User: The target is a bacterial response regulator, possibly just one domain of it.

Target sequence: MSEKKLVLIVEDEPDVSSFLTILLEDNGFTTDIAGNGREGMEQAAKLHPDLITLDISMPEESGLKMYKLLKENDDLKDIPVAVVTGITPEFKRFIEQHRKLPAPEAYFEKPIDKAEFIDTAKELTGQKS

Starting nanobody, numbered sequentially: QVQLVESGGGLVQAGGSLRLSCAASGFTDSILIVYWYRQAPGKEREWVAAIILFIDLKRYADSVKGRFTISRDNAKNTVYLQMNSLKPEDTAVYYCNVRGEYNEYGTVQYWGQGTQVTVSA

All structures and binding effects here come from a computer model, not from measurement.

The first mutant has Y to R at position 35 and R to H at position 59. Y35 rests against target E116, and R59 forms a salt bridge with target E123. What happens?

Expert: The pair is expected to enhance affinity and becomes the baseline. R35 pairs with target E109 and E116. H59 lies against target A106, Y107, F108 and T120, hydrogen bonding to E116 and the Y107 backbone. Either the added charge pairing or the ring's close fit could be responsible.

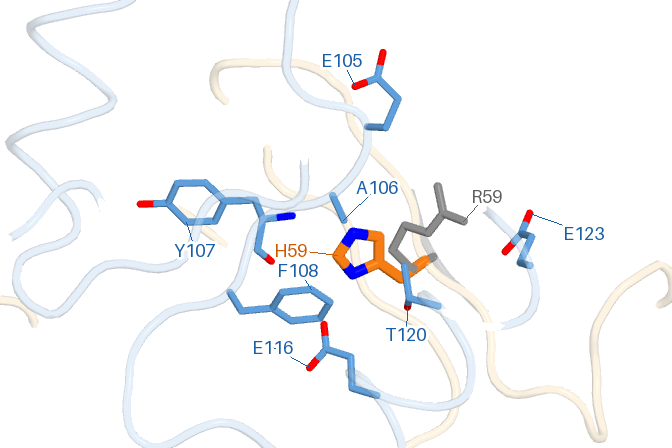
R to H at position 59 near target Y107, F108 and E116, with the old side chain gray, the new one orange and target residues blue. Throughout, dashed lines are the polar contacts of just the one model drawn; a bond that most other predictions lack is treated as absent in the text.

User: Next come R to Y at position 35, I to L at 55 and Y to R at 105. R35 has those salt bridges, I55 contacts target A103, P104 and Y107, and Y105 grazes target I87.

Expert: Predicted binding is stronger, so all three carry forward. Y35 and R105 make only faint contact, while L55 trades target A103 for F91 and I95. Leucine may fit this hydrophobic patch better, though its effect isn't isolated.

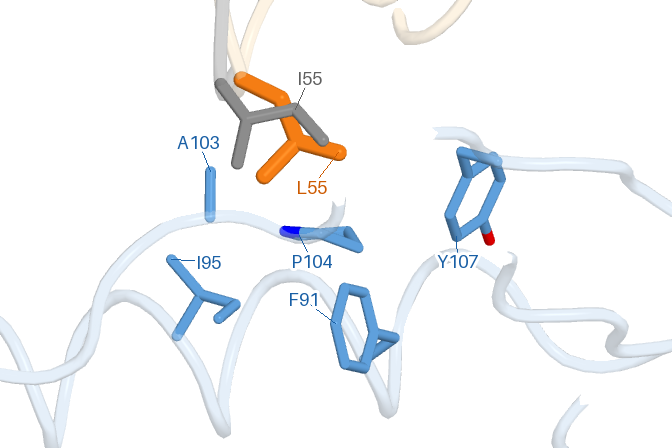
I to L at position 55, near target F91, I95 and Y107.

User: What about I to V at position 52, L to Y at 57 and E to D at 101? I52 touches target Y107, L57 lines target E105 through Y107, and E101 meets target P89.

Expert: That brings a large predicted loss. V52 still reaches target Y107, but Y57 leaves it and hydrogen bonds to target T120, and the shorter D101 has no steady partner. Thinner packing may outweigh the new bond.

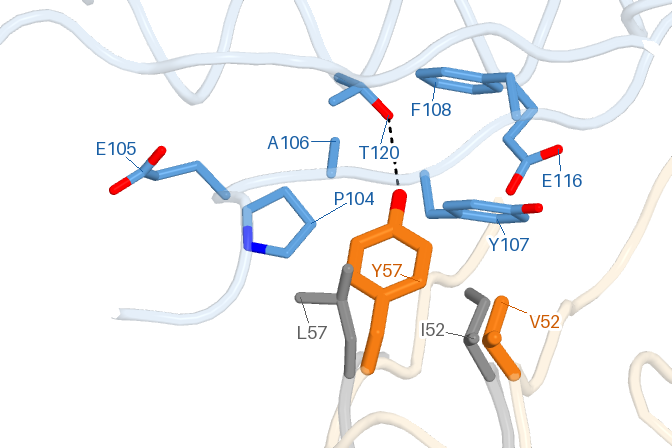
L to Y at position 57 and I to V at 52, near target A106, Y107 and T120.

User: And Y to H at position 35 with A to T at 50? Both old residues skim target E116, and Y35 also skims E109.

Expert: This is expected to be a stronger binder and is the new baseline. H35 stays marginal, while T50 hydrogen bonds to target E116. Giving that carboxylate a hydroxyl partner is the likely benefit.

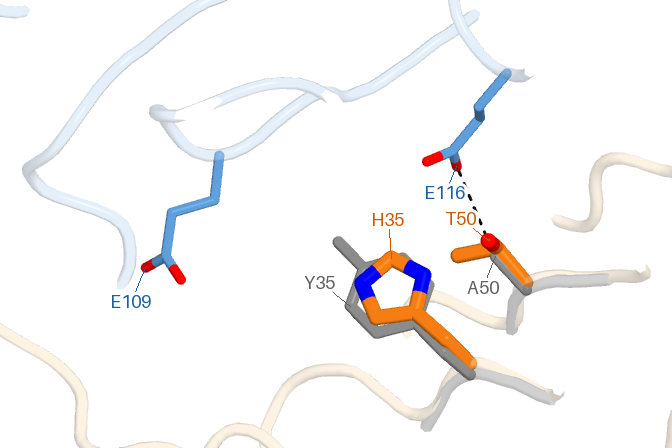
A to T at position 50 and Y to H at 35, near target E109 and E116.

User: Now L to E at position 32, T to M at 50 and R to T at 99. L32 sits against target T88, P89 and K92, T50 bonds to target E116, and R99 pairs with target E109.

Expert: Predicted binding is much weaker. E32 forms a salt bridge with target K92 but leaves T88 and P89, while M50 and T99 lose their polar links. The new interactions probably cannot repay those losses.

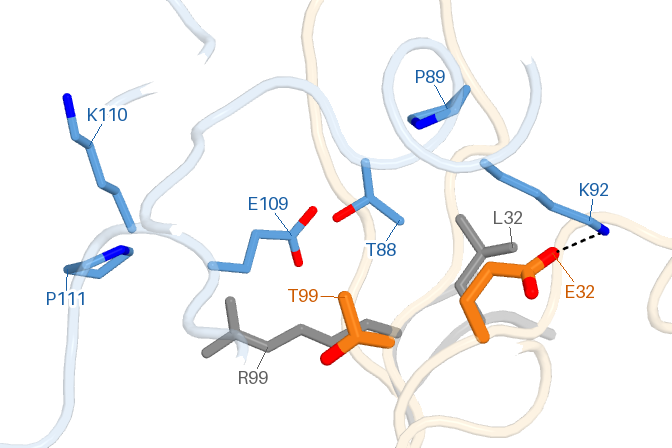
L to E at position 32 and R to T at 99, near target K92 and E109.

User: How about F to L at position 54 and L to N at 55? F54 contacts target T88, F91, K92 and Y107, and L55 contacts target F91, I95, P104 and Y107.

Expert: These substitutions are expected to reduce affinity sharply. The model finds no reliable binding arrangement, so new contacts cannot be read. Removing a ring and adding a polar amide plausibly undermines the hydrophobic patch.

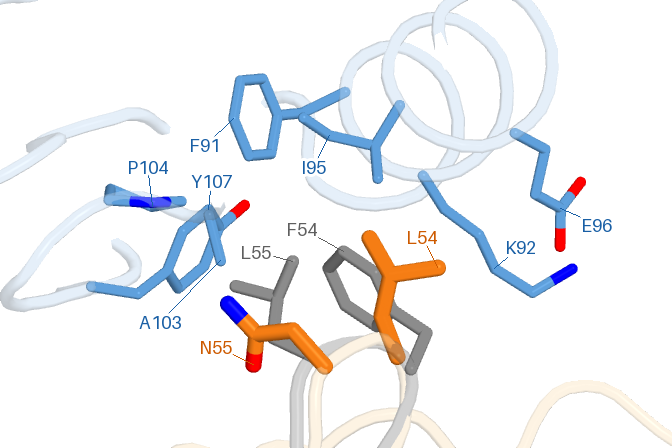
F to L at position 54 and L to N at 55, overlaid on the earlier design's pose near target F91, I95 and Y107.

User: Take H to Y at position 35 and E to P at 104. H35 brushes target E116, and E104 has a backbone hydrogen bond with target R93.

Expert: There is a predicted gain, and both join the baseline. Y35 makes little contact, and P104 keeps the backbone bond. H59 picks up contacts with target Y107, F108 and E116. Proline may steady CDR3, but the contacts at the substituted positions don't explain the result.

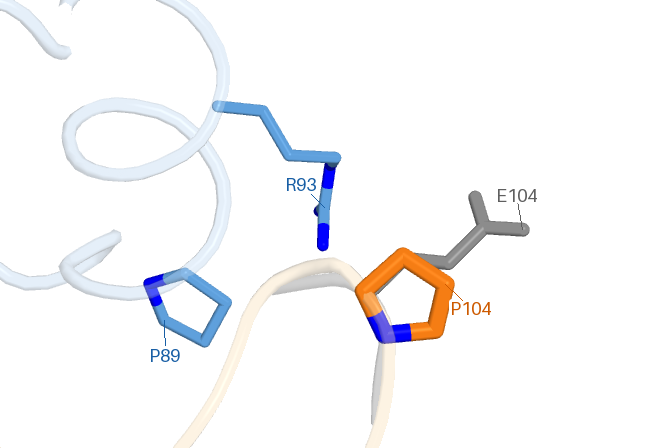
E to P at position 104, near target P89 and R93.

User: What of S to D at position 30 and L to N at 32? S30 grazes target K92, and L32 covers target T88, P89 and K92.

Expert: Predicted binding is essentially unchanged, and the baseline stays. D30 forms a salt bridge with target K92, while N32 hydrogen bonds to it and still touches T88. These gains may offset losses elsewhere, including R99's salt bridge with target E109.

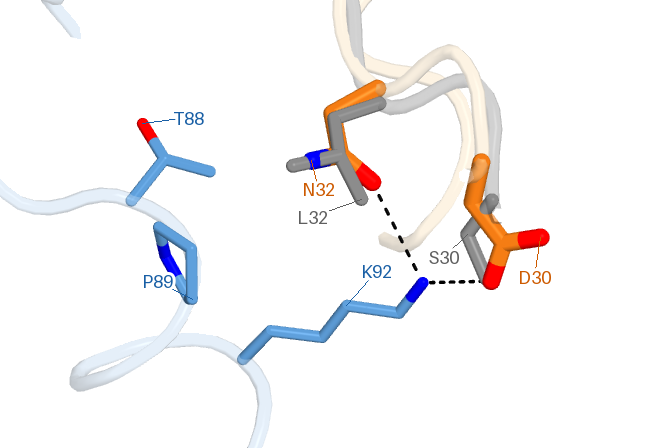
L to N at position 32 and S to D at 30, near target T88, P89 and K92.

User: Consider Y to L at position 35 and I to T at 52. Y35 lightly touches target E109 and E116, and I52 leans on target Y107.

Expert: This is expected to be a far weaker binder, and its placement on the target is uncertain. Threonine may cover target Y107 poorly, or leucine may suit the acidic neighbors less than Y, H or R do.

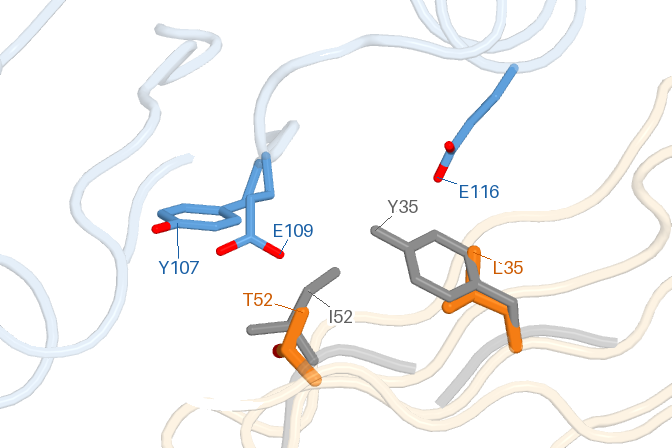
I to T at position 52 and Y to L at 35, overlaid on the earlier design's pose near target Y107, E109 and E116.

User: What follows from T to A at position 50 and R to Y at 105? T50 bonds to target E116, and R105 skims target G86 through E90.

Expert: Predicted binding is reduced. Y105 remains peripheral, A50 cannot make the hydrogen bond, and H59 loses its own bond to target E116 and its packing against Y107 and F108. T50 may help organize that cluster.

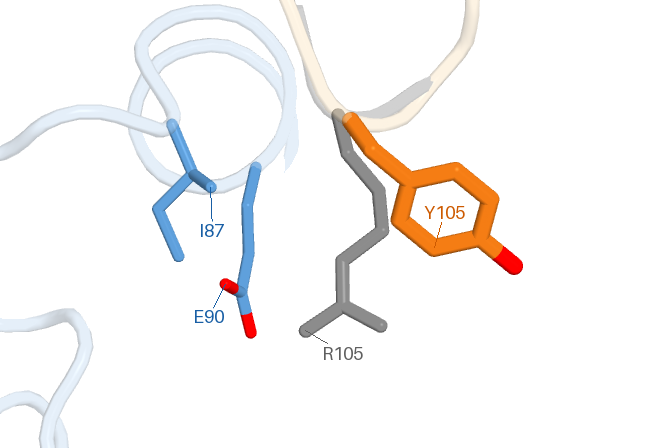
R to Y at position 105, near target I87 and E90.

User: Next are L to R at position 32, I to Y at 33 and R to Y at 105. L32 meets target T88, P89 and K92, I33 meets target Y107 and E109, and R105 has only glancing contacts.

Expert: The predicted loss is large. R32 abandons its patch to pair with target E109, Y33 keeps the same partners, and Y105 has none that last. H59 loses its bond to the target backbone, so the bulkier CDR1 may shift the fit.

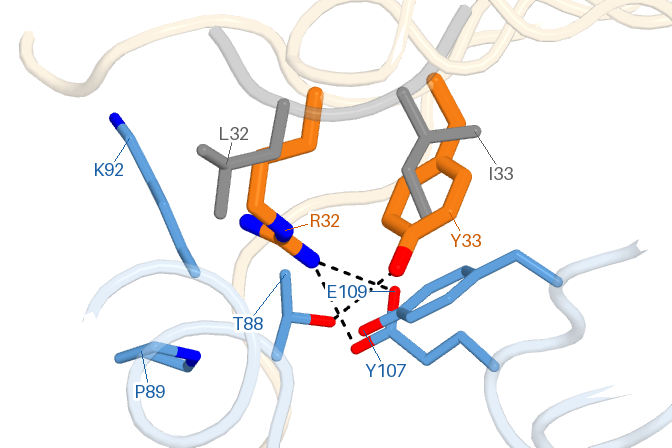
I to Y at position 33 and L to R at 32, near target K92, Y107 and E109.

User: And L to K at position 57 with H to Y at 59? L57 lines target E105 through Y107. H59 contacts target A106 through F108 and T120, bonding to E116 and the Y107 backbone.

Expert: Predicted binding falls steeply. K57 hardly engages the target. Y59 keeps the backbone bond but loses target F108 and E116. This strand seems to prefer a nonpolar side chain beside a smaller polar ring.

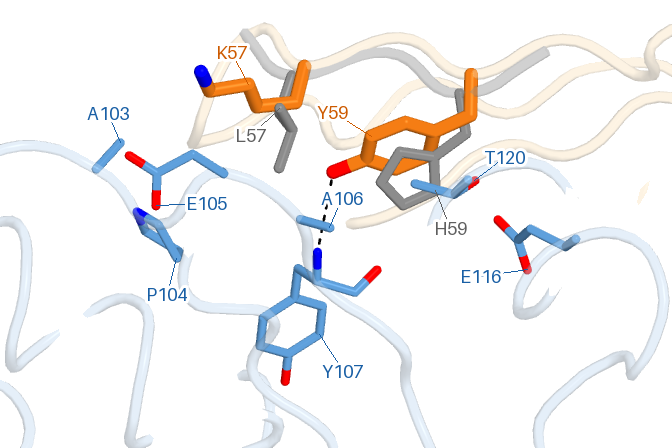
H to Y at position 59 and L to K at 57, near target A106, Y107 and E116.

User: What about F to I at position 54, R to K at 99 and P to Y at 104? F54 spans target T88, F91, K92 and Y107, R99 pairs with target E109, and P104 bonds through its backbone to target R93.

Expert: A much weaker binder is expected. I54 retains only target K92, K99 touches target E109 without a salt bridge, and Y104 loses the backbone bond. Both mutants lacking F54 fare badly, suggesting its ring matters, though neither isolates it.

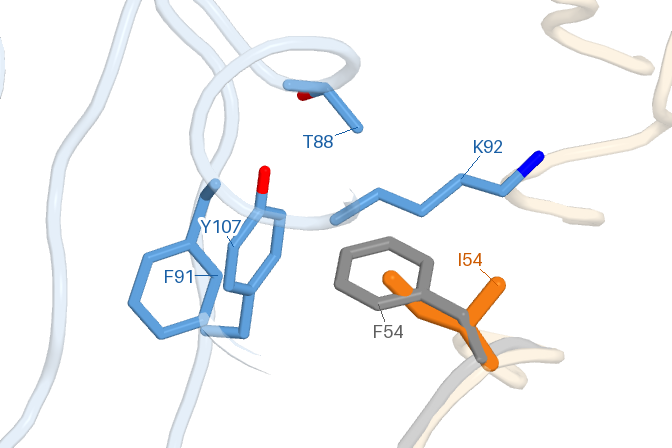
F to I at position 54, near target F91, K92 and Y107.

User: Now L to I at position 32, L to Y at 55 and G to R at 106. L32 contacts target T88, P89 and K92, L55 contacts target F91, I95, A103, P104 and Y107, and G106 brushes target P89.

Expert: Together they are expected to reduce affinity greatly. I32 keeps only target T88, Y55 loses target F91 and Y107, and R106 adds little. Tyrosine may be too bulky for leucine's niche.

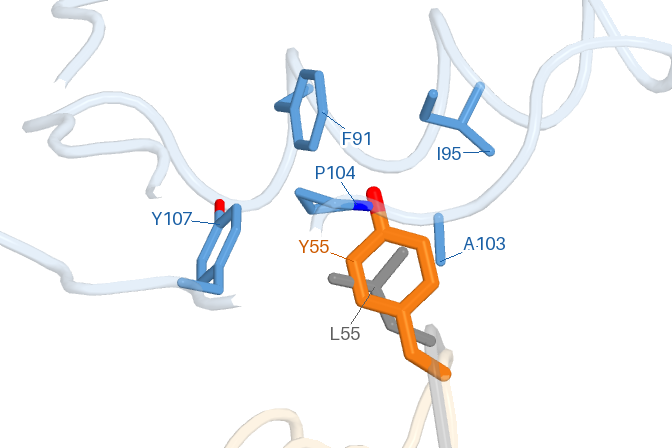
L to Y at position 55, near target F91, I95 and Y107.

User: How do I to N at position 33 and P to E at 104 fare? I33 rests on target Y107 and E109, and P104 has its backbone bond to target R93.

Expert: Predicted binding is weaker. N33 hydrogen bonds to target E109 but leaves Y107, and E104 makes no stable contact. Lost nonpolar cover or a looser CDR3 could explain it.

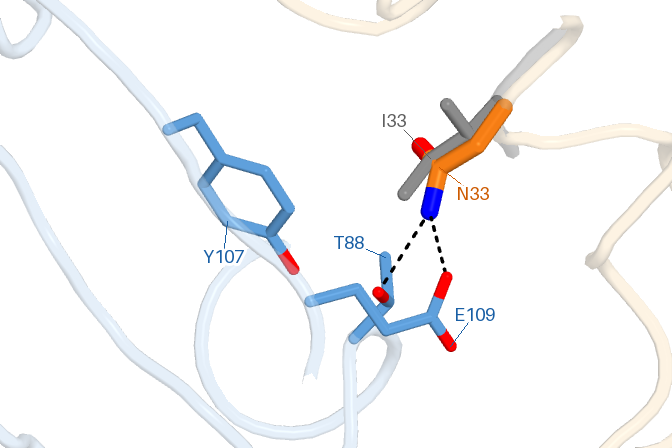
I to N at position 33, near target Y107 and E109.

User: Take L to N at position 32 with H to K at 59. L32 sits on target T88, P89 and K92, and H59 links the target's Y107 strand to E116 and T120.

Expert: This gives a large predicted loss. N32 again touches target T88 and bonds to K92. K59 keeps the backbone bond and forms a salt bridge with target E116, but loses the packing along the strand. Since N32 is tolerated alongside D30, K59 is the likelier cause.

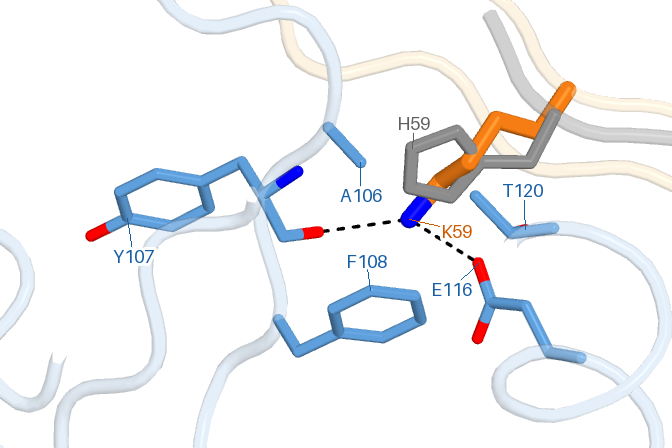
H to K at position 59, near target Y107, F108 and E116.

User: And T to A at position 50 with H to R at 59? Both old residues hydrogen bond to target E116, and H59 also lies along the target strand.

Expert: Predicted binding is greatly reduced. Both bonds to target E116 disappear, and R59 turns to target E123, T120 and the E105 backbone. The drop exceeds that of the other mutant reverting to A50, suggesting arginine replaces histidine poorly.

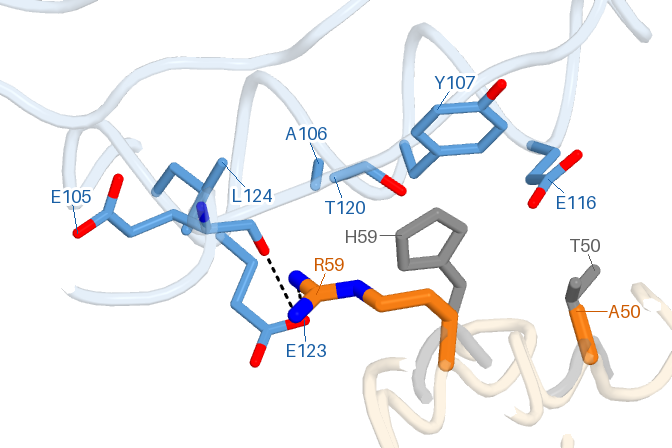
H to R at position 59 and T to A at 50, near target Y107, E116 and E123.

User: Which design comes out best, and what does this target want?

Expert: The best is the baseline set by the seventh mutant, expected to bind far more strongly than the start. It differs by A to T at position 50, I to L at 55, R to H at 59, E to P at 104 and Y to R at 105.

Final sequence: QVQLVESGGGLVQAGGSLRLSCAASGFTDSILIVYWYRQAPGKEREWVATIILFLDLKHYADSVKGRFTISRDNAKNTVYLQMNSLKPEDTAVYYCNVRGEYNPRGTVQYWGQGTQVTVSA

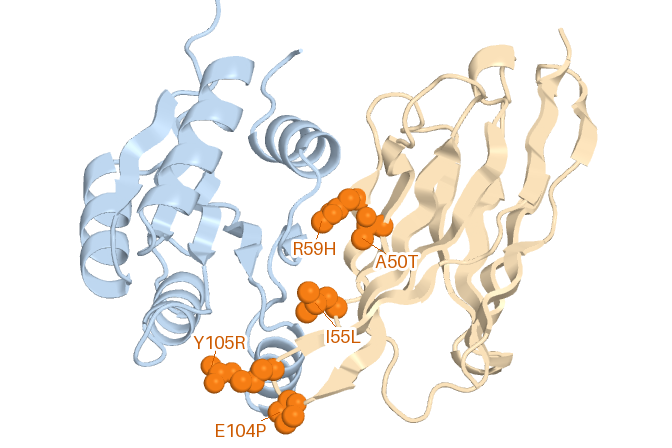
The whole final complex, with the target pale blue, the binder pale orange and side chains that differ from the start as orange spheres.

The predictions favor nonpolar cover around target F91, I95 and Y107, supplied by the binder's aromatic F54 and aliphatic I33, I52, L55 and L57. They also favor compact hydrogen-bonding side chains facing target E116, with T50 beside H59, whose ring reaches the target strand too.

Around that core, the preferred design pairs R99 with target E109 and K65 with target E123, sets framework W47 against the target's E116 helix, and has proline at binder position 104. L32 suits target T88, P89 and K92, though N32 with D30 does about as well.

The predictions argue against shrinking F54, putting polar or bulky residues in the aliphatic positions of the core, replacing H59 with Y, K or R, and trading broad packing for a single salt bridge. Because every mutant combines substitutions, these preferences for individual positions remain inferences.